# A nanobody against a putative pre-16S rRNA nuclease

The surface covered by this nanobody combined an exposed, aromatic stretch of strand and loop with a neighbouring, more polar helical face. It belongs to a putative pre-16S rRNA nuclease from an unclassified bacterium. Nothing here was measured: every structure and every effect on binding is a prediction.

Target sequence: MAKILAIDWGEKKSGLAISDKEARFSFAYALLPSVGLEKEIKKIVKLEEISTVVLGRPRNMDGSLGSQAEKVFKFAEILSKEVNIPIKYEDETGTSSLVKSQMIKEGLHPEKNKDLIDKRAAQLILEGYLNEQNN

Starting nanobody: QVQLQESGGGLVQAGGSLRLSCAASGTISYSNAMGWYRQAPGKEREFVAAITNTGFTNYADSVKGRFTISRDNAKNTVYLQMNSLKPEDTAVYYCAVHELVPLPGKIYEYWGQGTQVTVSS

Folding the sequences together gives this model.
């Protein structure tokens, strides 16, 4: 059993989430600049003993892959040269909207917590992946 | 620091139901999981169920389909609805909170004092 790292990749900043060693829980982990991210991910993979990286794969509302997904694929190619662990995908649709709705129910203002939105979006990506593994 | 108080344990006949509650006081980071563990006499503490701040749930195989975990984030309270109880569910049930302190990602654990659940045949 080893930890899983999820990445909500963006052009400027990327949200990260991490699981526990037994893949039972998920946690928001970090928000990092996307420039040079593959090098930081390499360090995190070693530090946290990550066994799998999960990349969010954005889809258009009609379910198709668009230009944002193509940018994620280019990042995945770069990352694969830095790490020797599996890189998997998890489809994401409406994740930011779901996070904002959850924050409002908790009494938090999404406009005042934009960094948290991005980190929680990564957490939802990871939870989607974990749910598929634990069925 | 976080303090946890369980309630809702007791004695019930096999096939019956109980609802456990656990209220957390103090400050909890925004990224956390709340859960239930149990320990029967002479056995190691075992995982029962957990729910994250975003609502993701995980269950031990032995309770899947019979137990339901839920939480109220505004109250920092987690619940365990236990249905179709069996004598082997007899244990002390502990509430737990897991929270991450990143870089390095350390997961801290806070534990309640436990509540006894006894299921008679």

Residues are numbered sequentially along each chain, with no antibody numbering scheme. In the starting model, CDR3 lay across the target's F25, F27 and Y29, CDR1 sat near target A28 and L116, and CDR2 followed the helix bearing Q123 and E127. Each round introduced mutations into the template, meaning the best nanobody so far, and was judged against it.

## CDR3 and CDR1 at the aromatic strand

Round 1 tested H98R in CDR3, which was expected to reduce affinity sharply. The histidine had rested against the target's F25 and F27, and arginine still reached both, so the contacts alone did not explain the loss. A compact ring may suit this aromatic patch better than a long, charged side chain.

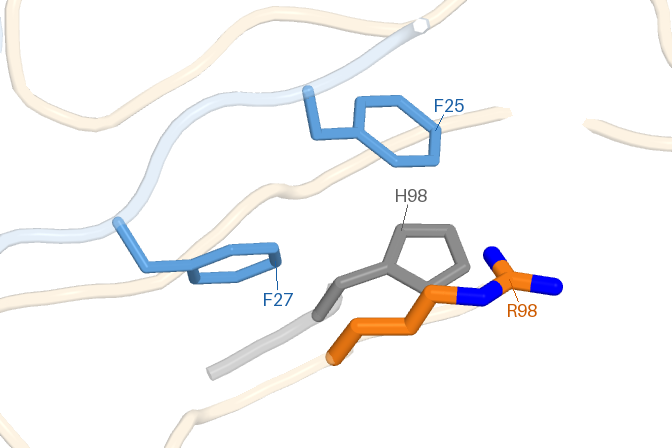
H98R beside target F25 and F27, with the old side chain in gray, the new one in orange and target residues in blue. These views use one predicted model apiece and draw its polar contacts as dashes; the text goes by what most predictions agree on, which may be fewer bonds.

In round 2, H98T was also expected to reduce affinity greatly. Threonine touched target F27 but no longer F25, while binder T52 lost its own contact with F25 and binder I107 lost target D20. The small, branched side chain probably could not replace the ring between the phenylalanines.

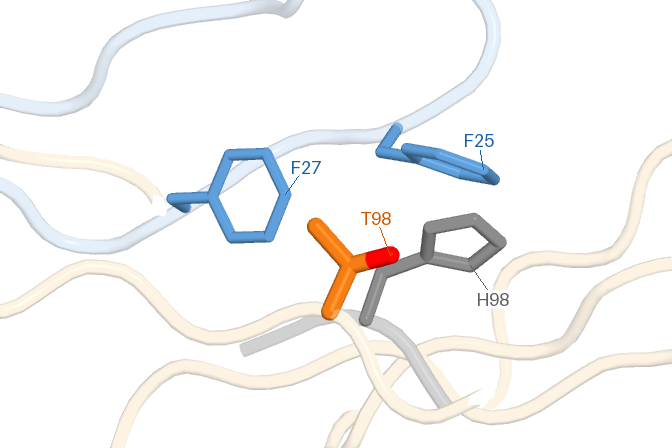
H98T with the target's F25 and F27.

Round 3 paired Y30Q with A33R in CDR1, and the expected result was reduced affinity. Glutamine kept the tyrosine's contact with target L116 and added a hydrogen bond to target R120. Arginine, like alanine, lay against target F25. Nearby, however, binder S31, F47 and H98 lost touch with target F27, R24 and F25 respectively. Crowding by the arginine could account for this, but neither mutation was tested alone.

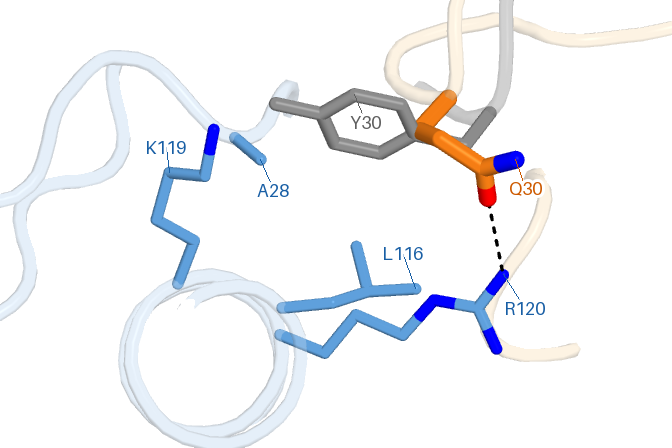
Y30Q near target A28, L116, K119 and R120.

G105D, in round 4, was expected to reduce affinity. The backbone of this CDR3 glycine had formed hydrogen bonds with target K3 and E48, which aspartate exchanged for contact with target Y29. Binder L100, P104 and I107 also came away from target I18, L47 and D20 respectively. A negative charge was probably a poor fit so close to the target's E48.

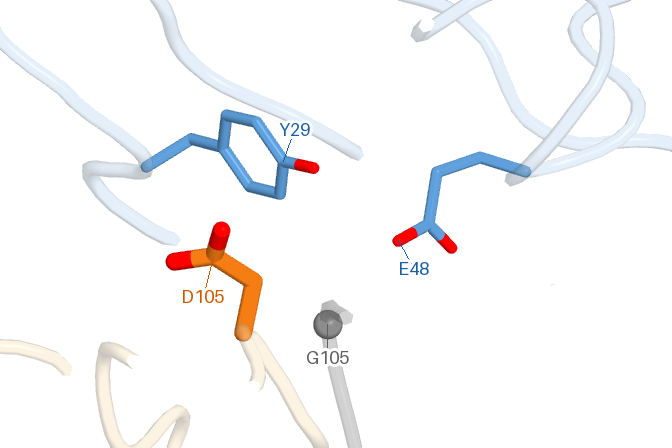
G105D with target Y29 and E48.

## The CDR2 helix contact and the CDR3 rim

Round 5 combined F56Y in CDR2 with K106L in CDR3, a pair expected to enhance affinity. Tyrosine preserved the phenylalanine's packing against target E127, L130 and N131, and added a hydrogen bond to target N134. Binder position 106 had no persistent partner as either lysine or leucine. The new hydroxyl offered the more visible explanation, although an indirect effect of K106L could not be excluded. Both mutations entered the template.

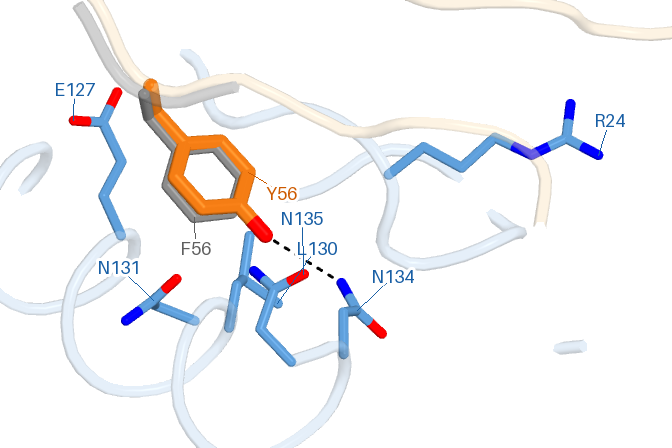
F56Y among target R24, E127, L130, N131, N134 and N135.

With L100I in round 6, affinity was expected to stay about the same. Leucine had touched target I18, F27 and Y29, whereas isoleucine touched only F27. A hydrophobic side chain of equal size apparently served despite its narrower reach. The template kept leucine.

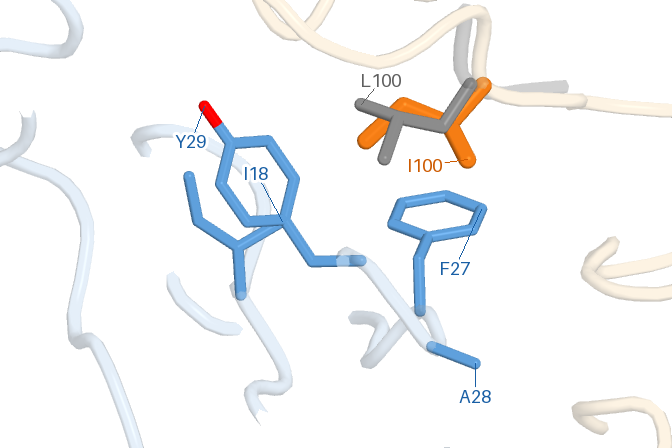
L100I beside target I18, F27, A28 and Y29.

Round 7 made the same exchange further along CDR3, L103I, with no appreciable change in affinity expected. The leucine's contact with target Y29 disappeared, and isoleucine found no lasting replacement. That contact therefore seemed to contribute little, and the mutation was not retained.

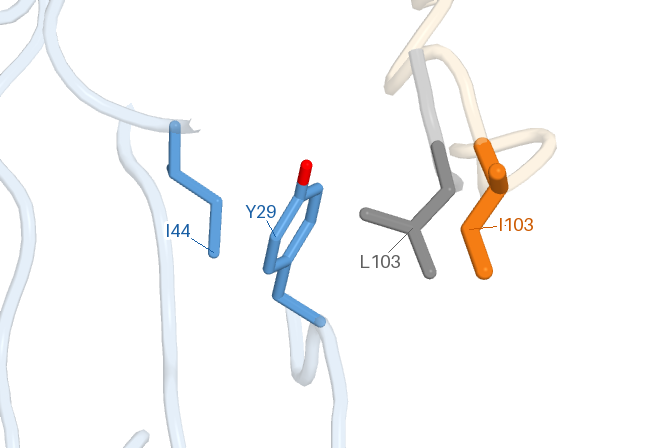
L103I with target Y29 and I44.

A33M and Y56N, combined in round 8, were expected to reduce affinity severely. The variant could not be placed reliably on the target, so its contacts were unknown. In the template, binder A33 sat against target F25, and binder Y56 covered the helix from E127 to N134. Methionine may have crowded the first site, or asparagine may have left the second uncovered.

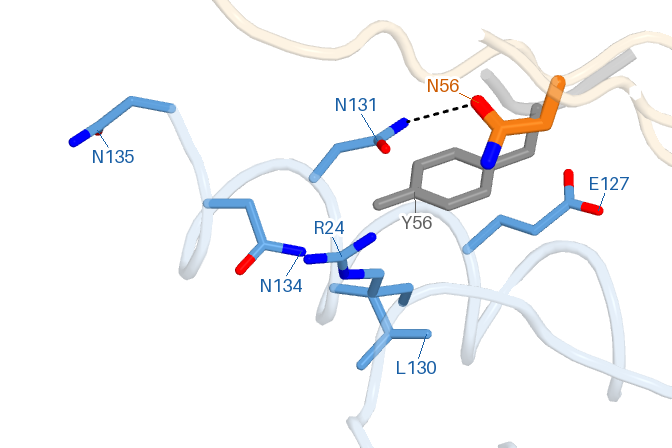
Y56N near target R24, E127, L130, N131, N134 and N135.

Round 9 shortened a CDR3 side chain with I107V, which was expected to reduce affinity. Isoleucine had spanned target D20 and F27, while valine reached only F27. The missing methylene probably left this edge of the aromatic patch less well filled.

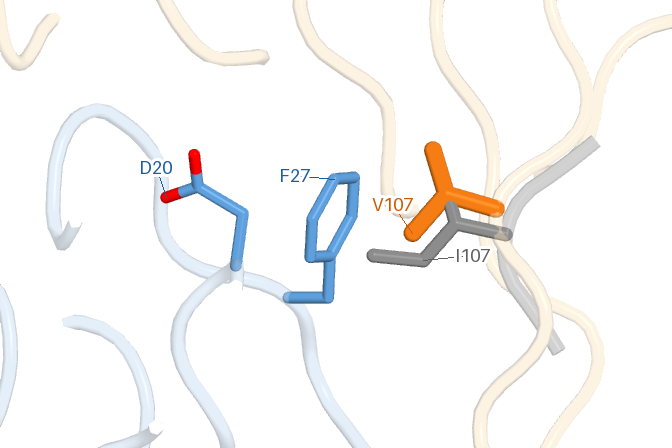
I107V with target D20 and F27.

## CDR1 between strand and helix

For Y30S with H98G in round 10, the expectation was a large reduction in affinity. No dependable bound arrangement emerged. Binder Y30 had lain against target L108, L116 and R120 in this template, and binder H98 against F25 and F27, so the pair removed a ring from each site. Rounds 1 and 2 made the histidine a likely contributor, without ruling out the tyrosine.

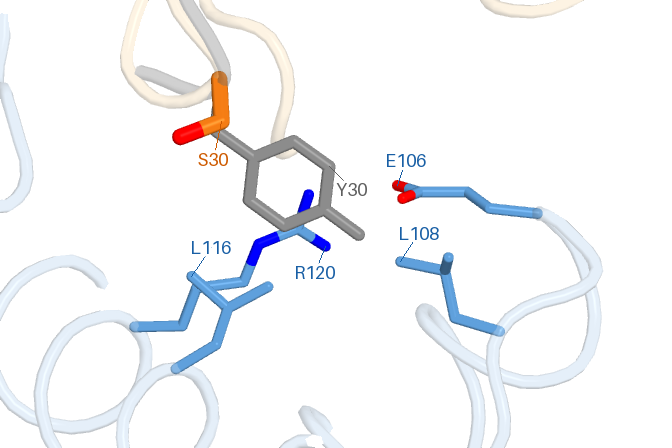
Y30S, laid onto the earlier design's pose, with target E106, L108, L116 and R120.

Round 11 brought together S31F and Y56D, which were expected to reduce affinity markedly. Again the position of the nanobody was uncertain. Binder S31 had touched target F27 and A28 and formed a hydrogen bond to the A28 backbone, which a phenylalanine side chain cannot do. Aspartate at binder position 56 would remove the ring and put an acid near target E127. Either could have been responsible.

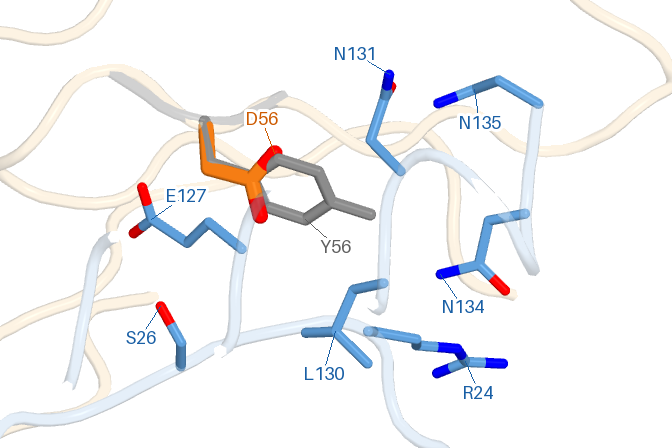
Y56D, superposed on the earlier design's pose, among target R24, S26, E127, L130, N131, N134 and N135.

S31R, tested alone in round 12, was expected to enhance affinity. Arginine gave up the serine's contact with target F27 but stayed against A28 and formed hydrogen bonds to the backbone of both A28 and Y29. Binder Y30 meanwhile gained target A28 and lost L108. Arginine's long reach and hydrogen-bond donors suit exposed backbone carbonyls, and this apparently outweighed the nearby positive charge of target K119. R31 joined the template.

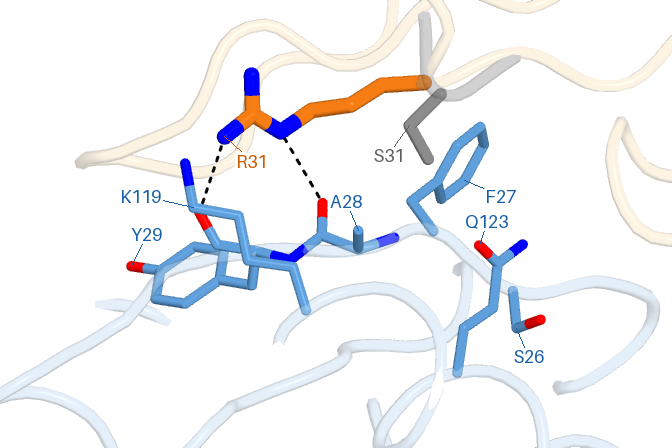
S31R beside target S26, F27, A28, Y29, K119 and Q123.

## The loops around target Y29

Round 13 tried L103Y, which was expected to leave affinity essentially unchanged. Tyrosine kept the leucine's contact with target Y29 and extended to target A30. As in round 7, contacts from this position seemed to matter little, and the template stayed as it was.

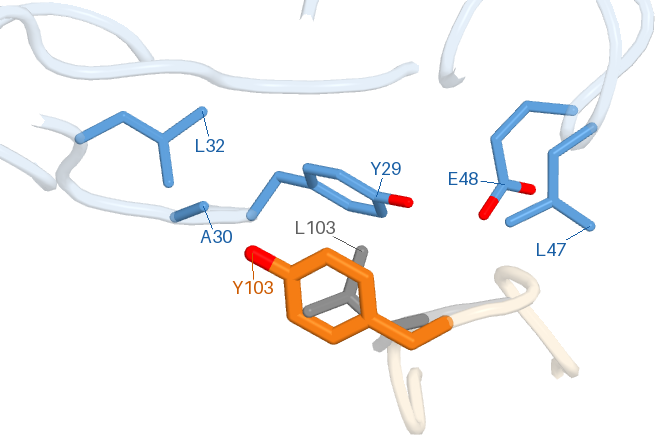
L103Y with target Y29, A30, L32, L47 and E48.

In round 14, A33S together with L100D was expected to reduce affinity drastically. The complex was too uncertain for new contacts to be read. Both mutations made nonpolar sites polar: binder A33 had faced target F25, and binder L100 had faced I18, F27 and Y29. Burying an aspartate there would probably be costly, though its effect was not separated from the serine's.

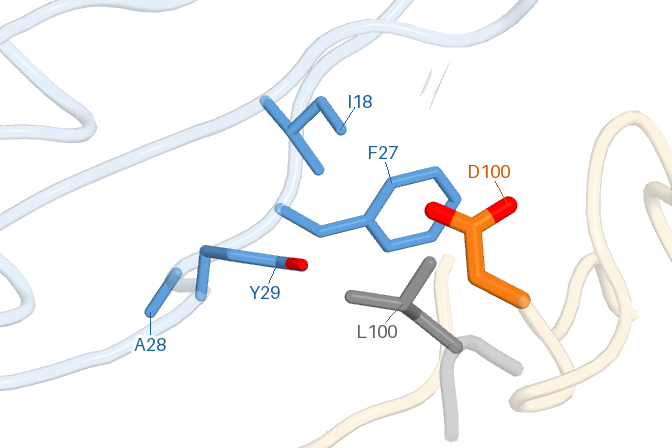
L100D, placed on the earlier design's pose, near target I18, F27, A28 and Y29.

Round 15 combined the reversion R31S with P104R, and reduced affinity was expected. Serine regained target F27 and kept the hydrogen bond to the A28 backbone, but lost the one to Y29. Binder P104 had rested on target L47, whereas arginine only grazed E48. Binder Y30 also lost target A28, and backbone hydrogen bonds from binder T54 to target Q102 and from binder G105 to target K3 disappeared. Given round 12, the reversion probably contributed, leaving the share of P104R unclear.

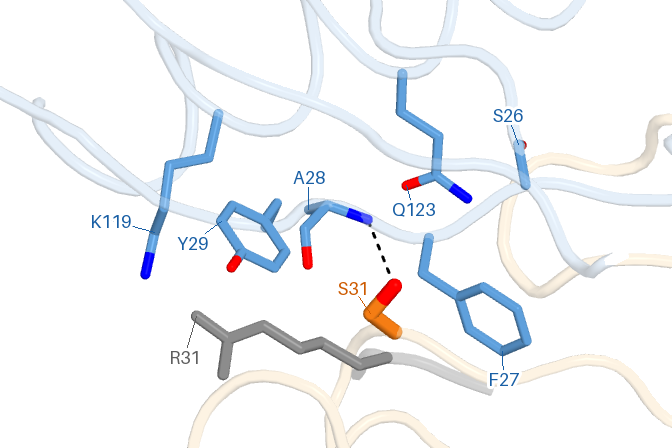
R31S with target S26, F27, A28, Y29, K119 and Q123.

A steep reduction in affinity was expected from L100V in round 16. Valine retained target F27 and lost I18 and Y29. Isoleucine had shown the same pattern without a penalty, on an earlier template, so the lost contacts were not a sufficient explanation. Valine may simply have been too small to fill the space.

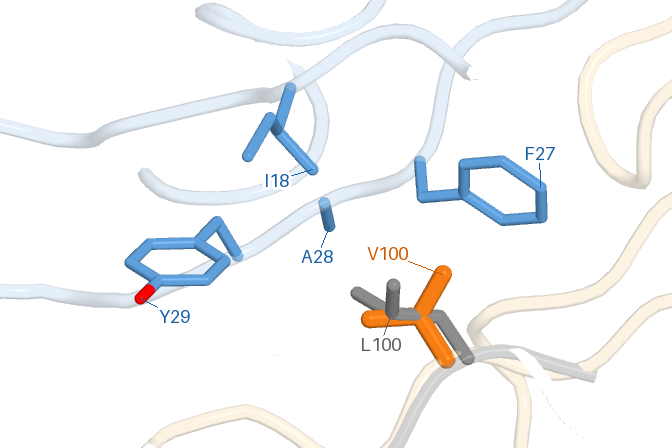
L100V beside target I18, F27, A28 and Y29.

Round 17 introduced L103Y alongside G105L, a combination expected to enhance affinity. Leucine at binder position 105 replaced the glycine's backbone hydrogen bonds to target K3 and E48 with packing against I18, Y29 and E48. Binder Y103, unlike the leucine before it, held no stable target contact. Elsewhere, the backbone of binder T57 gained a hydrogen bond to target N135, while binder T54, L100 and P104 lost target Q123, I18 and L47 respectively.

Because L103Y alone had been neutral on this template, G105L was the likely source of the gain. The contrast with aspartate in round 4 suggested that this site favored nonpolar bulk. Both mutations were carried forward.

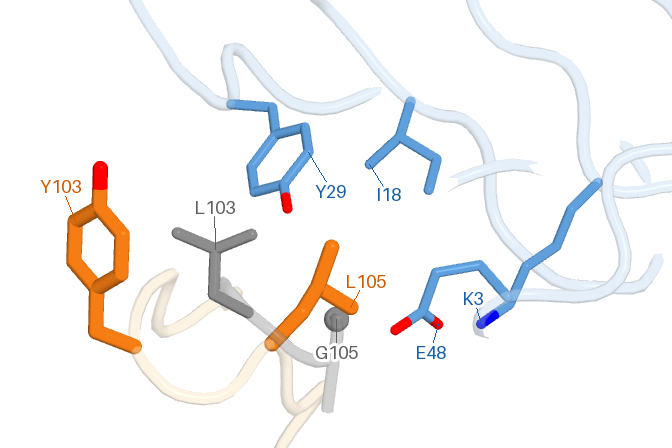
G105L and L103Y with target K3, I18, Y29 and E48.

N32M in CDR1, the mutation of round 18, was expected to reduce affinity. Asparagine and methionine each made only glancing contact with target F27. Binder L100 picked up target I18 and Y29, but binder R31 lost its packing against target A28 and its hydrogen bonds to the A28 and Y29 backbone. The asparagine may have helped hold CDR1 in a shape that positioned the arginine.

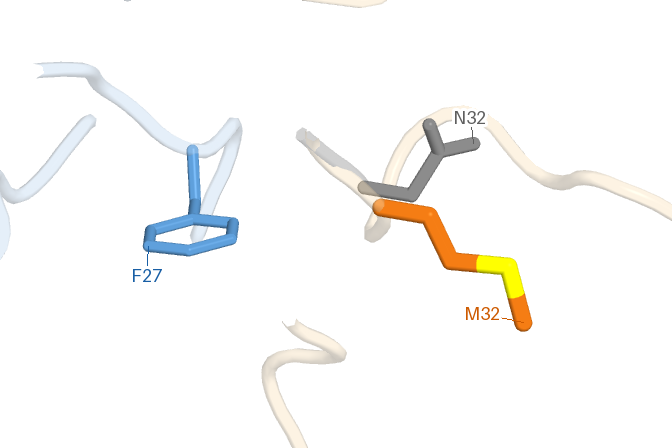
N32M next to target F27.

## The interface as a whole

The best design was the template from round 17, carrying S31R, F56Y, L103Y, G105L and K106L. Its complex was modelled with confidence, and it was expected to have much greater affinity than the starting nanobody.

Final nanobody: QVQLQESGGGLVQAGGSLRLSCAASGTISYRNAMGWYRQAPGKEREFVAAITNTGYTNYADSVKGRFTISRDNAKNTVYLQMNSLKPEDTAVYYCAVHELVPYPLLIYEYWGQGTQVTVSS

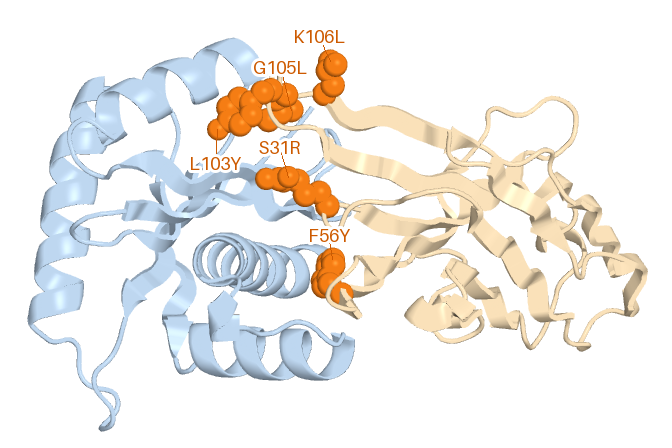
The whole final complex, with the target in pale blue, the binder in pale orange and side chains that differ from the start as orange spheres.

The predictions favored close, mostly nonpolar coverage of the target's F25, F27 and Y29. On the binder, this meant histidine at 98, leucine or isoleucine at 100, isoleucine at 107 and leucine at 105, the last also reaching target I18. Binder position 103 tolerated each hydrophobic residue tried. Alanine at 33 and tyrosine at 30 remained the preferred choices, although they were only changed in combination with other mutations.

Around that core, the models favored arginine at binder position 31 to engage the target's A28 and Y29 backbone, with N32 kept beside it. Along the helix they favored an aromatic residue at binder position 56, probably best as a tyrosine reaching target N134. The hydrogen bonds from binder T52 and T54 to target E127 persisted in the final design but were never probed directly. The predictions argued against replacing H98, shrinking binder positions 100 or 107 to valine, and placing an acid at 105. With less certainty, they also disfavored short polar residues at 56 and aspartate at 100.